The target was an OsmC family peroxiredoxin from Streptomyces.

Target sequence: MATRSARAVWRGPLFGDRPKDAGEGTVSLDSVGADLRMRWSSRTSEPAGESTPEELVAAALAMDYAQCLTHKLEERGHLARELDVEATLHLELVEPGRHSLTSGSLTVRGVADVPLALFQDLAVIAHKECFLVIALDLPISVRATLAGPGET

Starting minibinder: DDDDDAAVNIVFVKTDDEDKVAAAREVAREVSGEDLELVRARPADDGSSLRIFEFKDGDDWFLVVLR

Structure prediction before any mutation:
């Protein structure tokens, strides 16, 4: 059994007349002692060097999928030189005053000496077994490409 | 070159439809906007109940996975 914890502290209002007048928060990751600053405006406007709750979920999804796919490849005797995974999650207003995550996608670029058909099968199986895909319970599609180890 | 390599697009759908082929064709049409050619239907290689429907989309592949 493994247990992991994270903590968030938020202070002040969501909005202010100037950026310095708006509240802010910190996310602390217990295992590494790292802090991430967050502001509400990062969720509704262009990024300003701070992350968002949605981005943290996307990051976790991308890494969990990459590790799941690596595991499935290893079970079949293969090791990818690289799996570059980008996760995108869509937050939408689904009712007045209520936002929800509605869908997502994973873009996978693999560099490995494996048959494409096997890579495709394992991409499907990794999606089925990926903890965060299961936990999110959203439509999450996959776009995958595979390059041989001598490319790029 | 690597940037022109064929892509595989995979869509995962939960369905209670008994006619899995018809369901997969409908999903492919809905997502792609075209009646793509179904090339192969097969079970997932892990013994699960997943069914994989492979469609050809020009130079790319489109997979519908039904669970």
């Amino acid at each position: 059994m493994a247990t992991r914890s994270a903590r968030a502290v938020w202070r002040g209002p969501l909005f202010g007349d100037r950026p310095k007048d708006a509240g802010e928060g910190t996310v602390s990751l217990d295992s590494v002692g790292a802090d991430l600053r967050m502001r509400w405006s990062s969720r509704t406007s262009e990024p300003a060097g701070e992350s968002t709750p949605e981005e943290l979920v996307a990051a976790a999804l991308a890494m969990d999928y990459a590790q799941c796919l690596t595991h499935k490849l290893e079970e079949r005797g293969h090791l990818a030189r690289e799996l570059d995974v980008e996760a995108t999650l869509h937050l939408e207003l689904v009712e007045p005053g209520r936002h929800s995550l509605t869908s997502g996608s994973l873009t996978v670029r693999g560099v490995a000496d494996v048959p494409l058909a096997l890579f495709q099968d394992l991409a499907v199986i990794a999606h089925k077994e990926c903890f965060l895909v299961i936990a999110l319970d959203l439509p999450i599609s996959v776009r995958a490409t595979l390059a041989g180890p001598g490319e790029t | 070159d690597d940037d022109d390599d064929a892509a595989v697009n995979i869509v995962f759908v939960k369905t209670d439809d008994e006619d899995k082929v018809a369901a997969a064709r409908e999903v492919a049409r809905e997502v792609s906007g075209e009646d793509l050619e179904l090339v192969r239907a097969r079970p997932a290689d892990d013994g699960s109940s997943l069914r994989i429907f492979e469609f050809k989309d020009g130079d790319d592949w489109f997979l519908v996975v039904l669970r």

All structures and outcomes described here were predicted computationally, and none was tested by experiment.

The first design carried Ala6Gly+Arg67Lys. Binder Ala6, in the N-terminal loop, grazed target Ala144 and Thr145, while binder Arg67, ending the fourth strand, just reached target Lys128. The pair was predicted to be neutral, and the starting design remained the current lead. Gly6 made no lasting contact and Lys67 brushed target His127, so there was probably little to lose at either position.

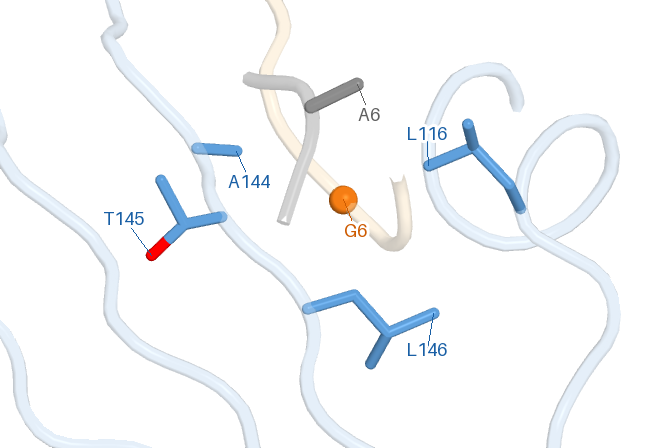
Ala6Gly near target Leu116, Ala144, Thr145 and Leu146, with the old binder overlaid on the new pose (old side chain gray, new residue orange, target residues blue). The close-ups each come from a single predicted structure, whose polar contacts are dashed; only those that persist from model to model count as bonds in the text.

Asp5Tyr+Asp46Glu altered two acidic loop residues. Binder Asp5 sat near the like charge of target Glu151; binder Asp46 rested against target Ile125 and formed a salt bridge with Lys128, close to Glu129. Predicted affinity fell. The binder could not be placed reliably, leaving it unclear whether the bulky tyrosine or the longer acid was responsible.

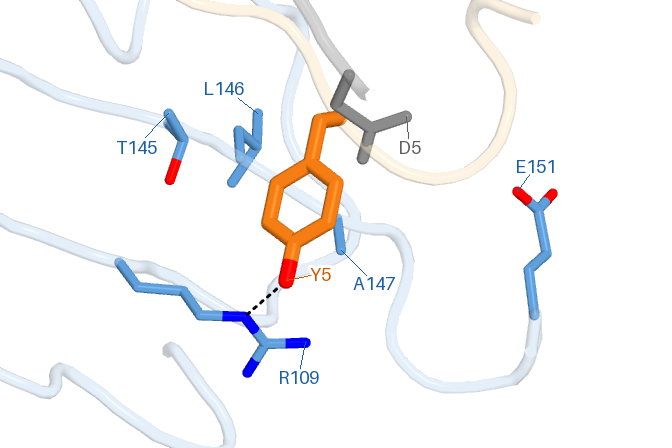
Asp5Tyr with target Arg109, Leu146, Ala147 and Glu151.

Ala6Glu+Phe12Arg combined a substitution at the lightly engaged Ala6 with one in the binder's first strand, where Phe12 lay against target Val124, His127 and Val142. This design was predicted to be severely damaging, and no dependable binding pose emerged. Forcing a charge into a largely nonpolar site was the likeliest cause, although Glu6 may have contributed.

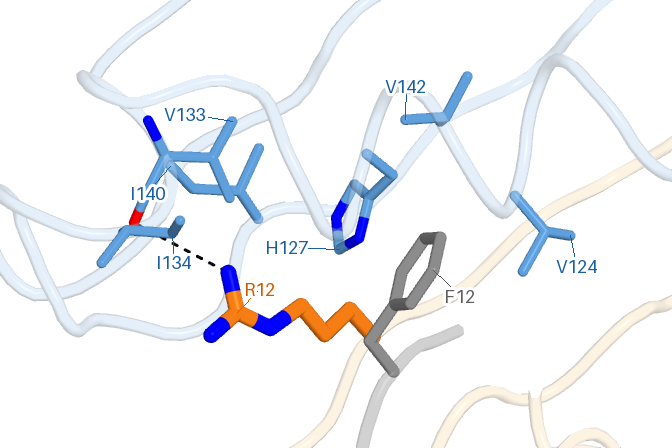
Phe12Arg among target Val124, His127, Val133, Ile134, Ile140 and Val142.

In Asp2Ala+Phe12Ile, binder Asp2, which had no persistent target contact, changed along with the ring that met target Val124, His127 and Val142. Predicted affinity was far lower, and the binder's placement was uncertain. Isoleucine is nonpolar but shorter and branched near the backbone, which suggested that the site needed the reach and flat face of the ring as well as its hydrophobicity.

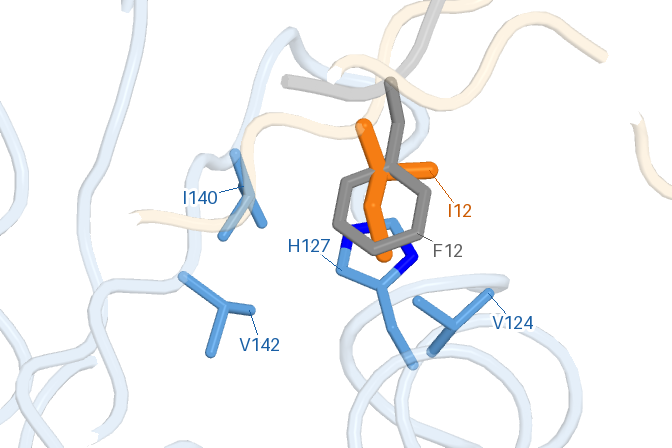
Phe12Ile beside target Val124, His127, Ile140 and Val142.

Val8Arg+Lys14Asp changed two positions in the binder's first strand. Val8 leaned on target Gln120 and shared a backbone hydrogen bond with target Ala144, while Lys14 formed a salt bridge with target Asp137. The calculation strongly disfavored the pair and gave no trustworthy pose. Arginine may have crowded the strand pairing, or the reversed charge may have repelled Asp137; the effects could not be separated.

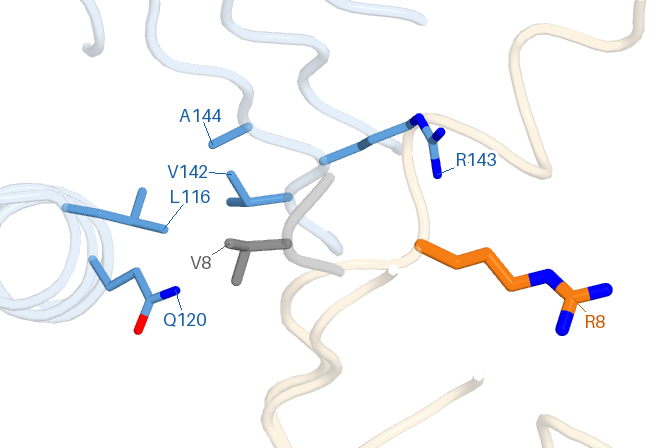
Val8Arg overlaid on the earlier design's pose, with target Leu116, Gln120 and Ala144.

Val8Thr, made alone, replaced a methyl with a hydroxyl on the binder side chain that touched target Gln120. Predicted affinity rose, and this design became the current lead. Thr8 kept the packing and the backbone bond to target Ala144 while adding a hydrogen bond to Gln120. Being nearly the shape of valine, threonine probably supplied a partner for the glutamine amide without disturbing the paired strands.

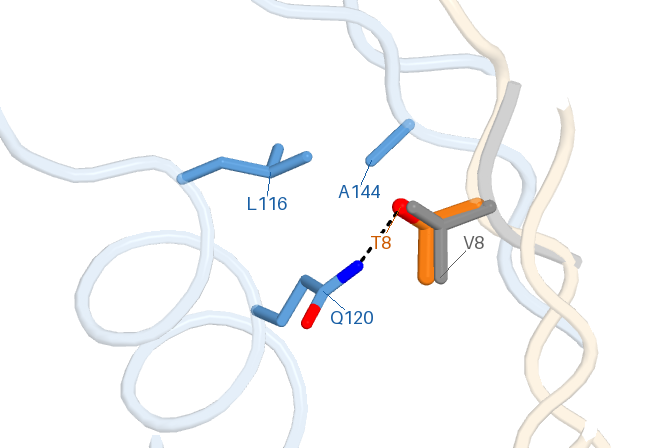
Val8Thr with target Leu116, Gln120 and Ala144.

Next came Asn9Asp+Asp45Ser. Binder Asn9, in the first strand, hydrogen-bonded to target Arg143; binder Asp45, in a loop, formed a salt bridge with target Arg76 but also lay near target Asp121. The combination was predicted to be advantageous, and both substitutions joined Thr8 in the current lead. Asp9 now lay against Arg143 in a salt bridge, although binder Ala7 lost its contact with that arginine. Ser45 hydrogen-bonded to Arg76 and Asp121, engaging the latter through its backbone too. The gain could have come from the new charge pair, from replacing repulsion with hydrogen bonding at Asp121, or from both.

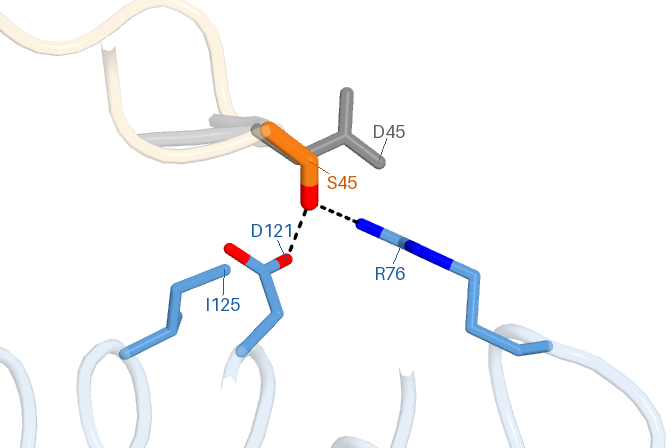
Asp45Ser with target Arg76, Asp121 and Ile125.

Phe12Gln+Ser45Arg replaced the binder's ring against target Val124, His127 and Val142, and its serine bonded to target Arg76 and Asp121. Predicted affinity fell sharply, and the complex had no well-defined arrangement. Glutamine presumably covered the nonpolar patch poorly, and a long cation beside Arg76 could have added crowding and repulsion.

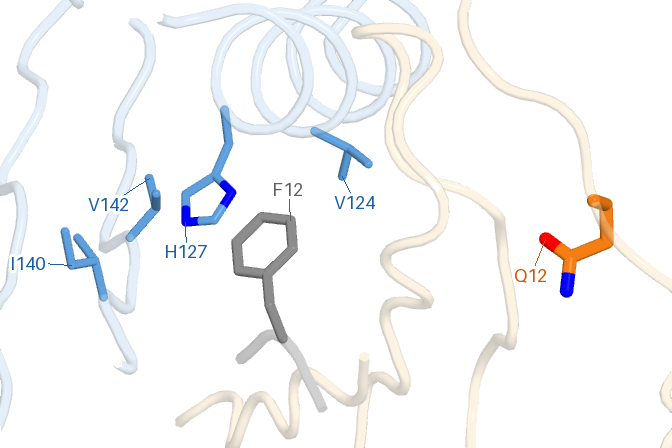
Phe12Gln overlaid on the earlier design's pose, with target Val124, His127, Ile140 and Val142.

Asp5Glu lengthened a binder side chain that, in the current lead, touched target Ala147 and lay near Glu151. The substitution was predicted to be neutral and was not kept. Glu5 shifted onto target Leu146 but stayed close to Glu151, apparently exchanging one contact for another with the repulsion unresolved.

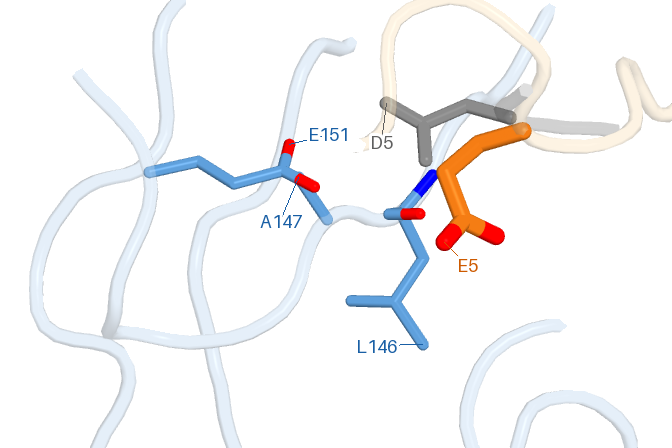
Asp5Glu near target Leu146, Ala147 and Glu151.

Asp5Glu+Ile52Val repeated that change beside target Ala147 and shortened binder Ile52, which rested on target Val124 from the third strand. Predicted affinity was essentially unchanged, so the current lead stood. Glu5 touched Ala147, this time clear of target Glu151, and Val52 only grazed Val124. Either both differences mattered little or they offset each other.

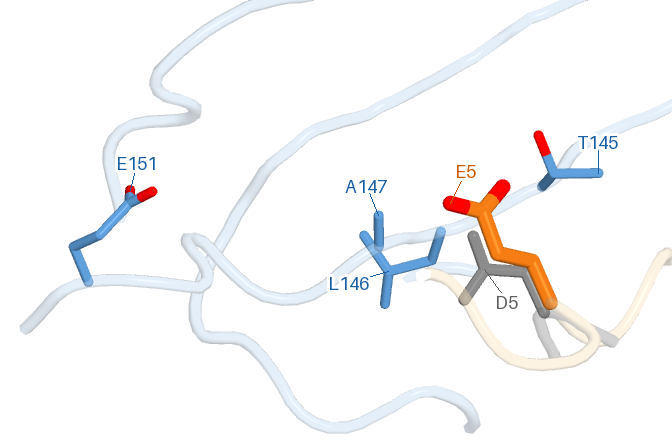
Asp5Glu with target Thr145, Leu146, Ala147 and Glu151.

Ala44Thr+Ile52Val paired the same shortening next to target Val124 with a substitution at binder Ala44, a loop residue in glancing contact with target Asp121 and Ile125. The calculation favored this design, and both changes were carried into the current lead. Thr44 settled against target Val124 and Ile125, while Val52 again scarcely reached Val124. The larger, branched threonine plausibly covered this nonpolar stretch of helix better. Val52 had brought no gain alongside Glu5, but Thr44 was never tried alone, so the two may have worked together.

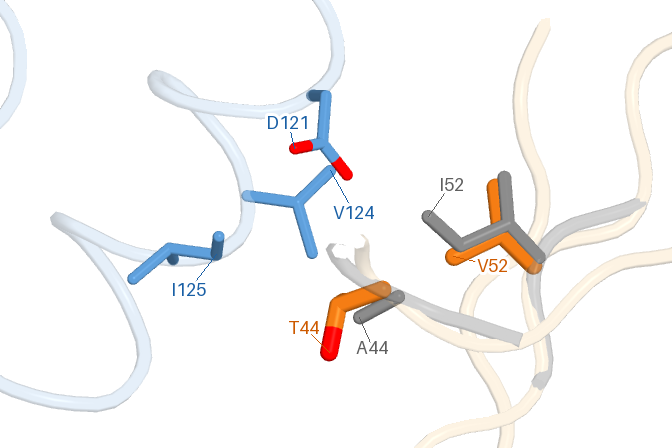
Ala44Thr+Ile52Val with target Asp121, Val124 and Ile125.

Leu66Phe enlarged a residue in the binder's fourth strand that had no sustained contact with the target. It was predicted to be deleterious. Phe66 did not engage the target either, yet binder Arg42 lost its packing against target Asp121, as did binder Ser48 against target Lys128, while binder Arg67 gained a salt bridge to target Asp137. The extra bulk may have altered the binder's own packing and thereby its seating.

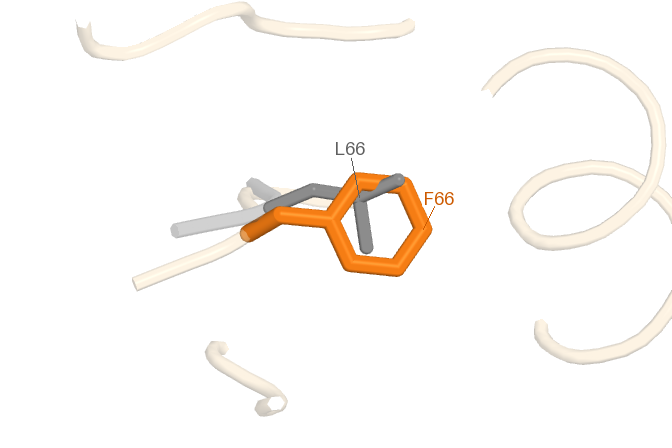
Leu66Phe, with no target residue near enough to be shown.

Asp4Gly+Asp5Glu changed the binder's N-terminal loop, where Asp4 brushed target Leu146 and Asp5 met target Ala147 near Glu151. The pair was predicted to be tolerated, without benefit, and was set aside. Gly4 had no stable contact and Glu5 still touched Ala147, consistent with a loosely held tail.

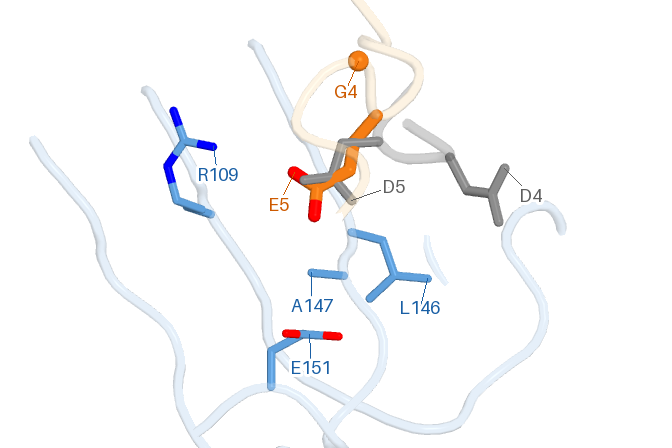
Asp4Gly+Asp5Glu with target Arg109, Leu146, Ala147 and Glu151.

Asp5Tyr+Leu50Gln replaced the binder's aspartate beside target Ala147 and a loop leucine that lay along target Lys128. Predicted affinity was lower than for the current lead. Tyr5 retained the Ala147 contact, but Gln50 no longer held on to the target. The salt bridge from binder Asp46 to Lys128 also disappeared, along with the packing of binder Arg42 against target Asp121. Leucine may have steadied the lysine's hydrocarbon stem for charge pairing, although Tyr5, present in an earlier disfavored design too, could not be cleared.

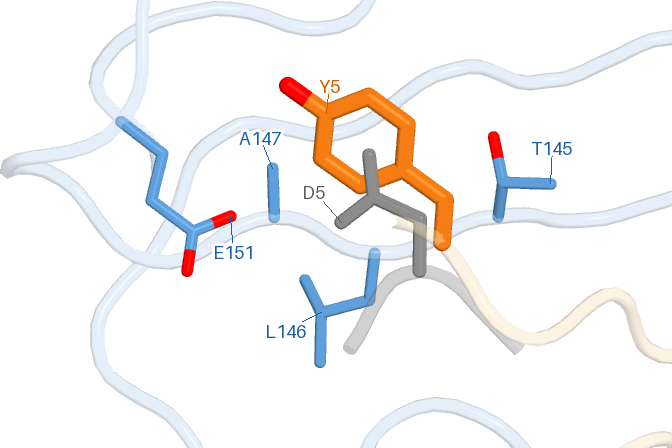
Asp5Tyr beside target Thr145, Leu146, Ala147 and Glu151.

In Asp4Gly+Ala6Val, both original binder residues made only faint contacts: Asp4 with target Leu146, and Ala6 with target Leu116, Ala144, Thr145 and Leu146. The calculation showed no clear preference, and the current lead was retained. Val6 packed against Leu116 while Gly4 disengaged, suggesting that added nonpolar contact here was worth little or was offset by glycine's flexibility.

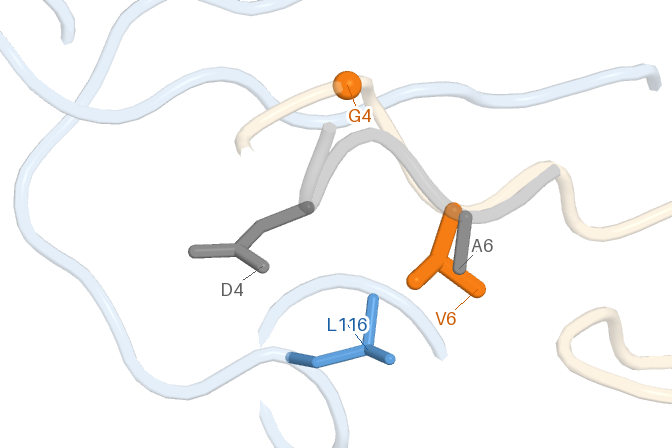
Asp4Gly+Ala6Val with target Leu116.

Asp4Gly+Val31Arg again removed the side chain that skimmed target Leu146, and changed Val31, a residue of the binder's helix with no regular target partner. Predicted affinity held about level, and neither substitution was adopted. Neither new residue made a lasting target contact, which probably explained the indifference.

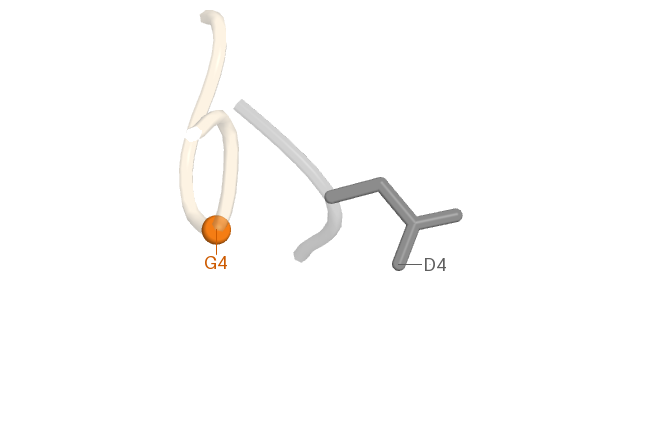
Asp4Gly, with the old binder overlaid on the new pose and no target residue close enough to draw.

The best design overall carried Val8Thr+Asn9Asp+Ala44Thr+Asp45Ser+Ile52Val. Its predicted affinity was far higher than that of the starting design, and its interface was modelled with confidence.

Final sequence: DDDDDAATDIVFVKTDDEDKVAAAREVAREVSGEDLELVRARPTSDGSSLRVFEFKDGDDWFLVVLR

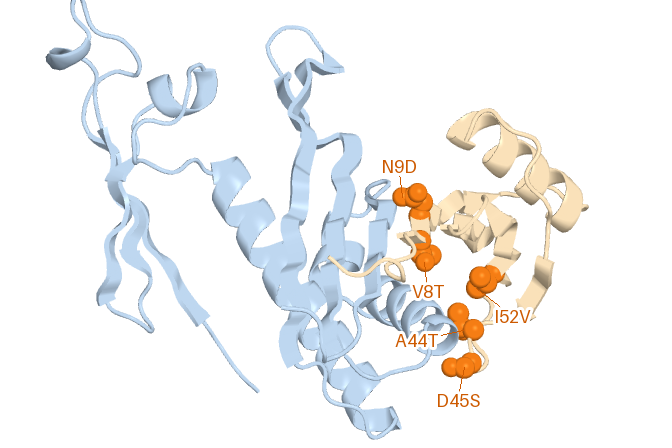
The whole final complex, with the target pale blue, the binder pale orange and the side chains that differ from the start as orange spheres.

Taken together, the predictions favored a binder that paired its first strand with a target strand and covered the neighboring helix. Binder Thr8 and Ile10 made the backbone bonds, to target Ala144 and Val142 respectively. Position 8 suited a small, branched side chain able to hydrogen-bond with target Gln120, and an acid at position 9 complemented target Arg143. The nonpolar center was target Val124, surrounded by binder Ile10, Phe12, Thr44 and Val65. Phenylalanine at position 12 appeared especially worth preserving: every design that replaced it was strongly disfavored, though each also carried a second substitution.

Along the helix, the favored designs paired binder Arg42 with target Asp121 and binder Asp46 with target Lys128, with binder Ser48 and Leu50 resting against that lysine. They also had a compact, branched residue at position 44 and a small, neutral hydrogen-bonding one at 45, between target Arg76 and Asp121. The calculation argued against a bulky ring at binder position 66 and, on the less certain evidence of paired substitutions, against arginine at 8 or 45, aspartate at 14, glutamate at 46, glutamine at 50 and tyrosine at 5. Milder changes to the N-terminal loop were tolerated but brought no predicted gain.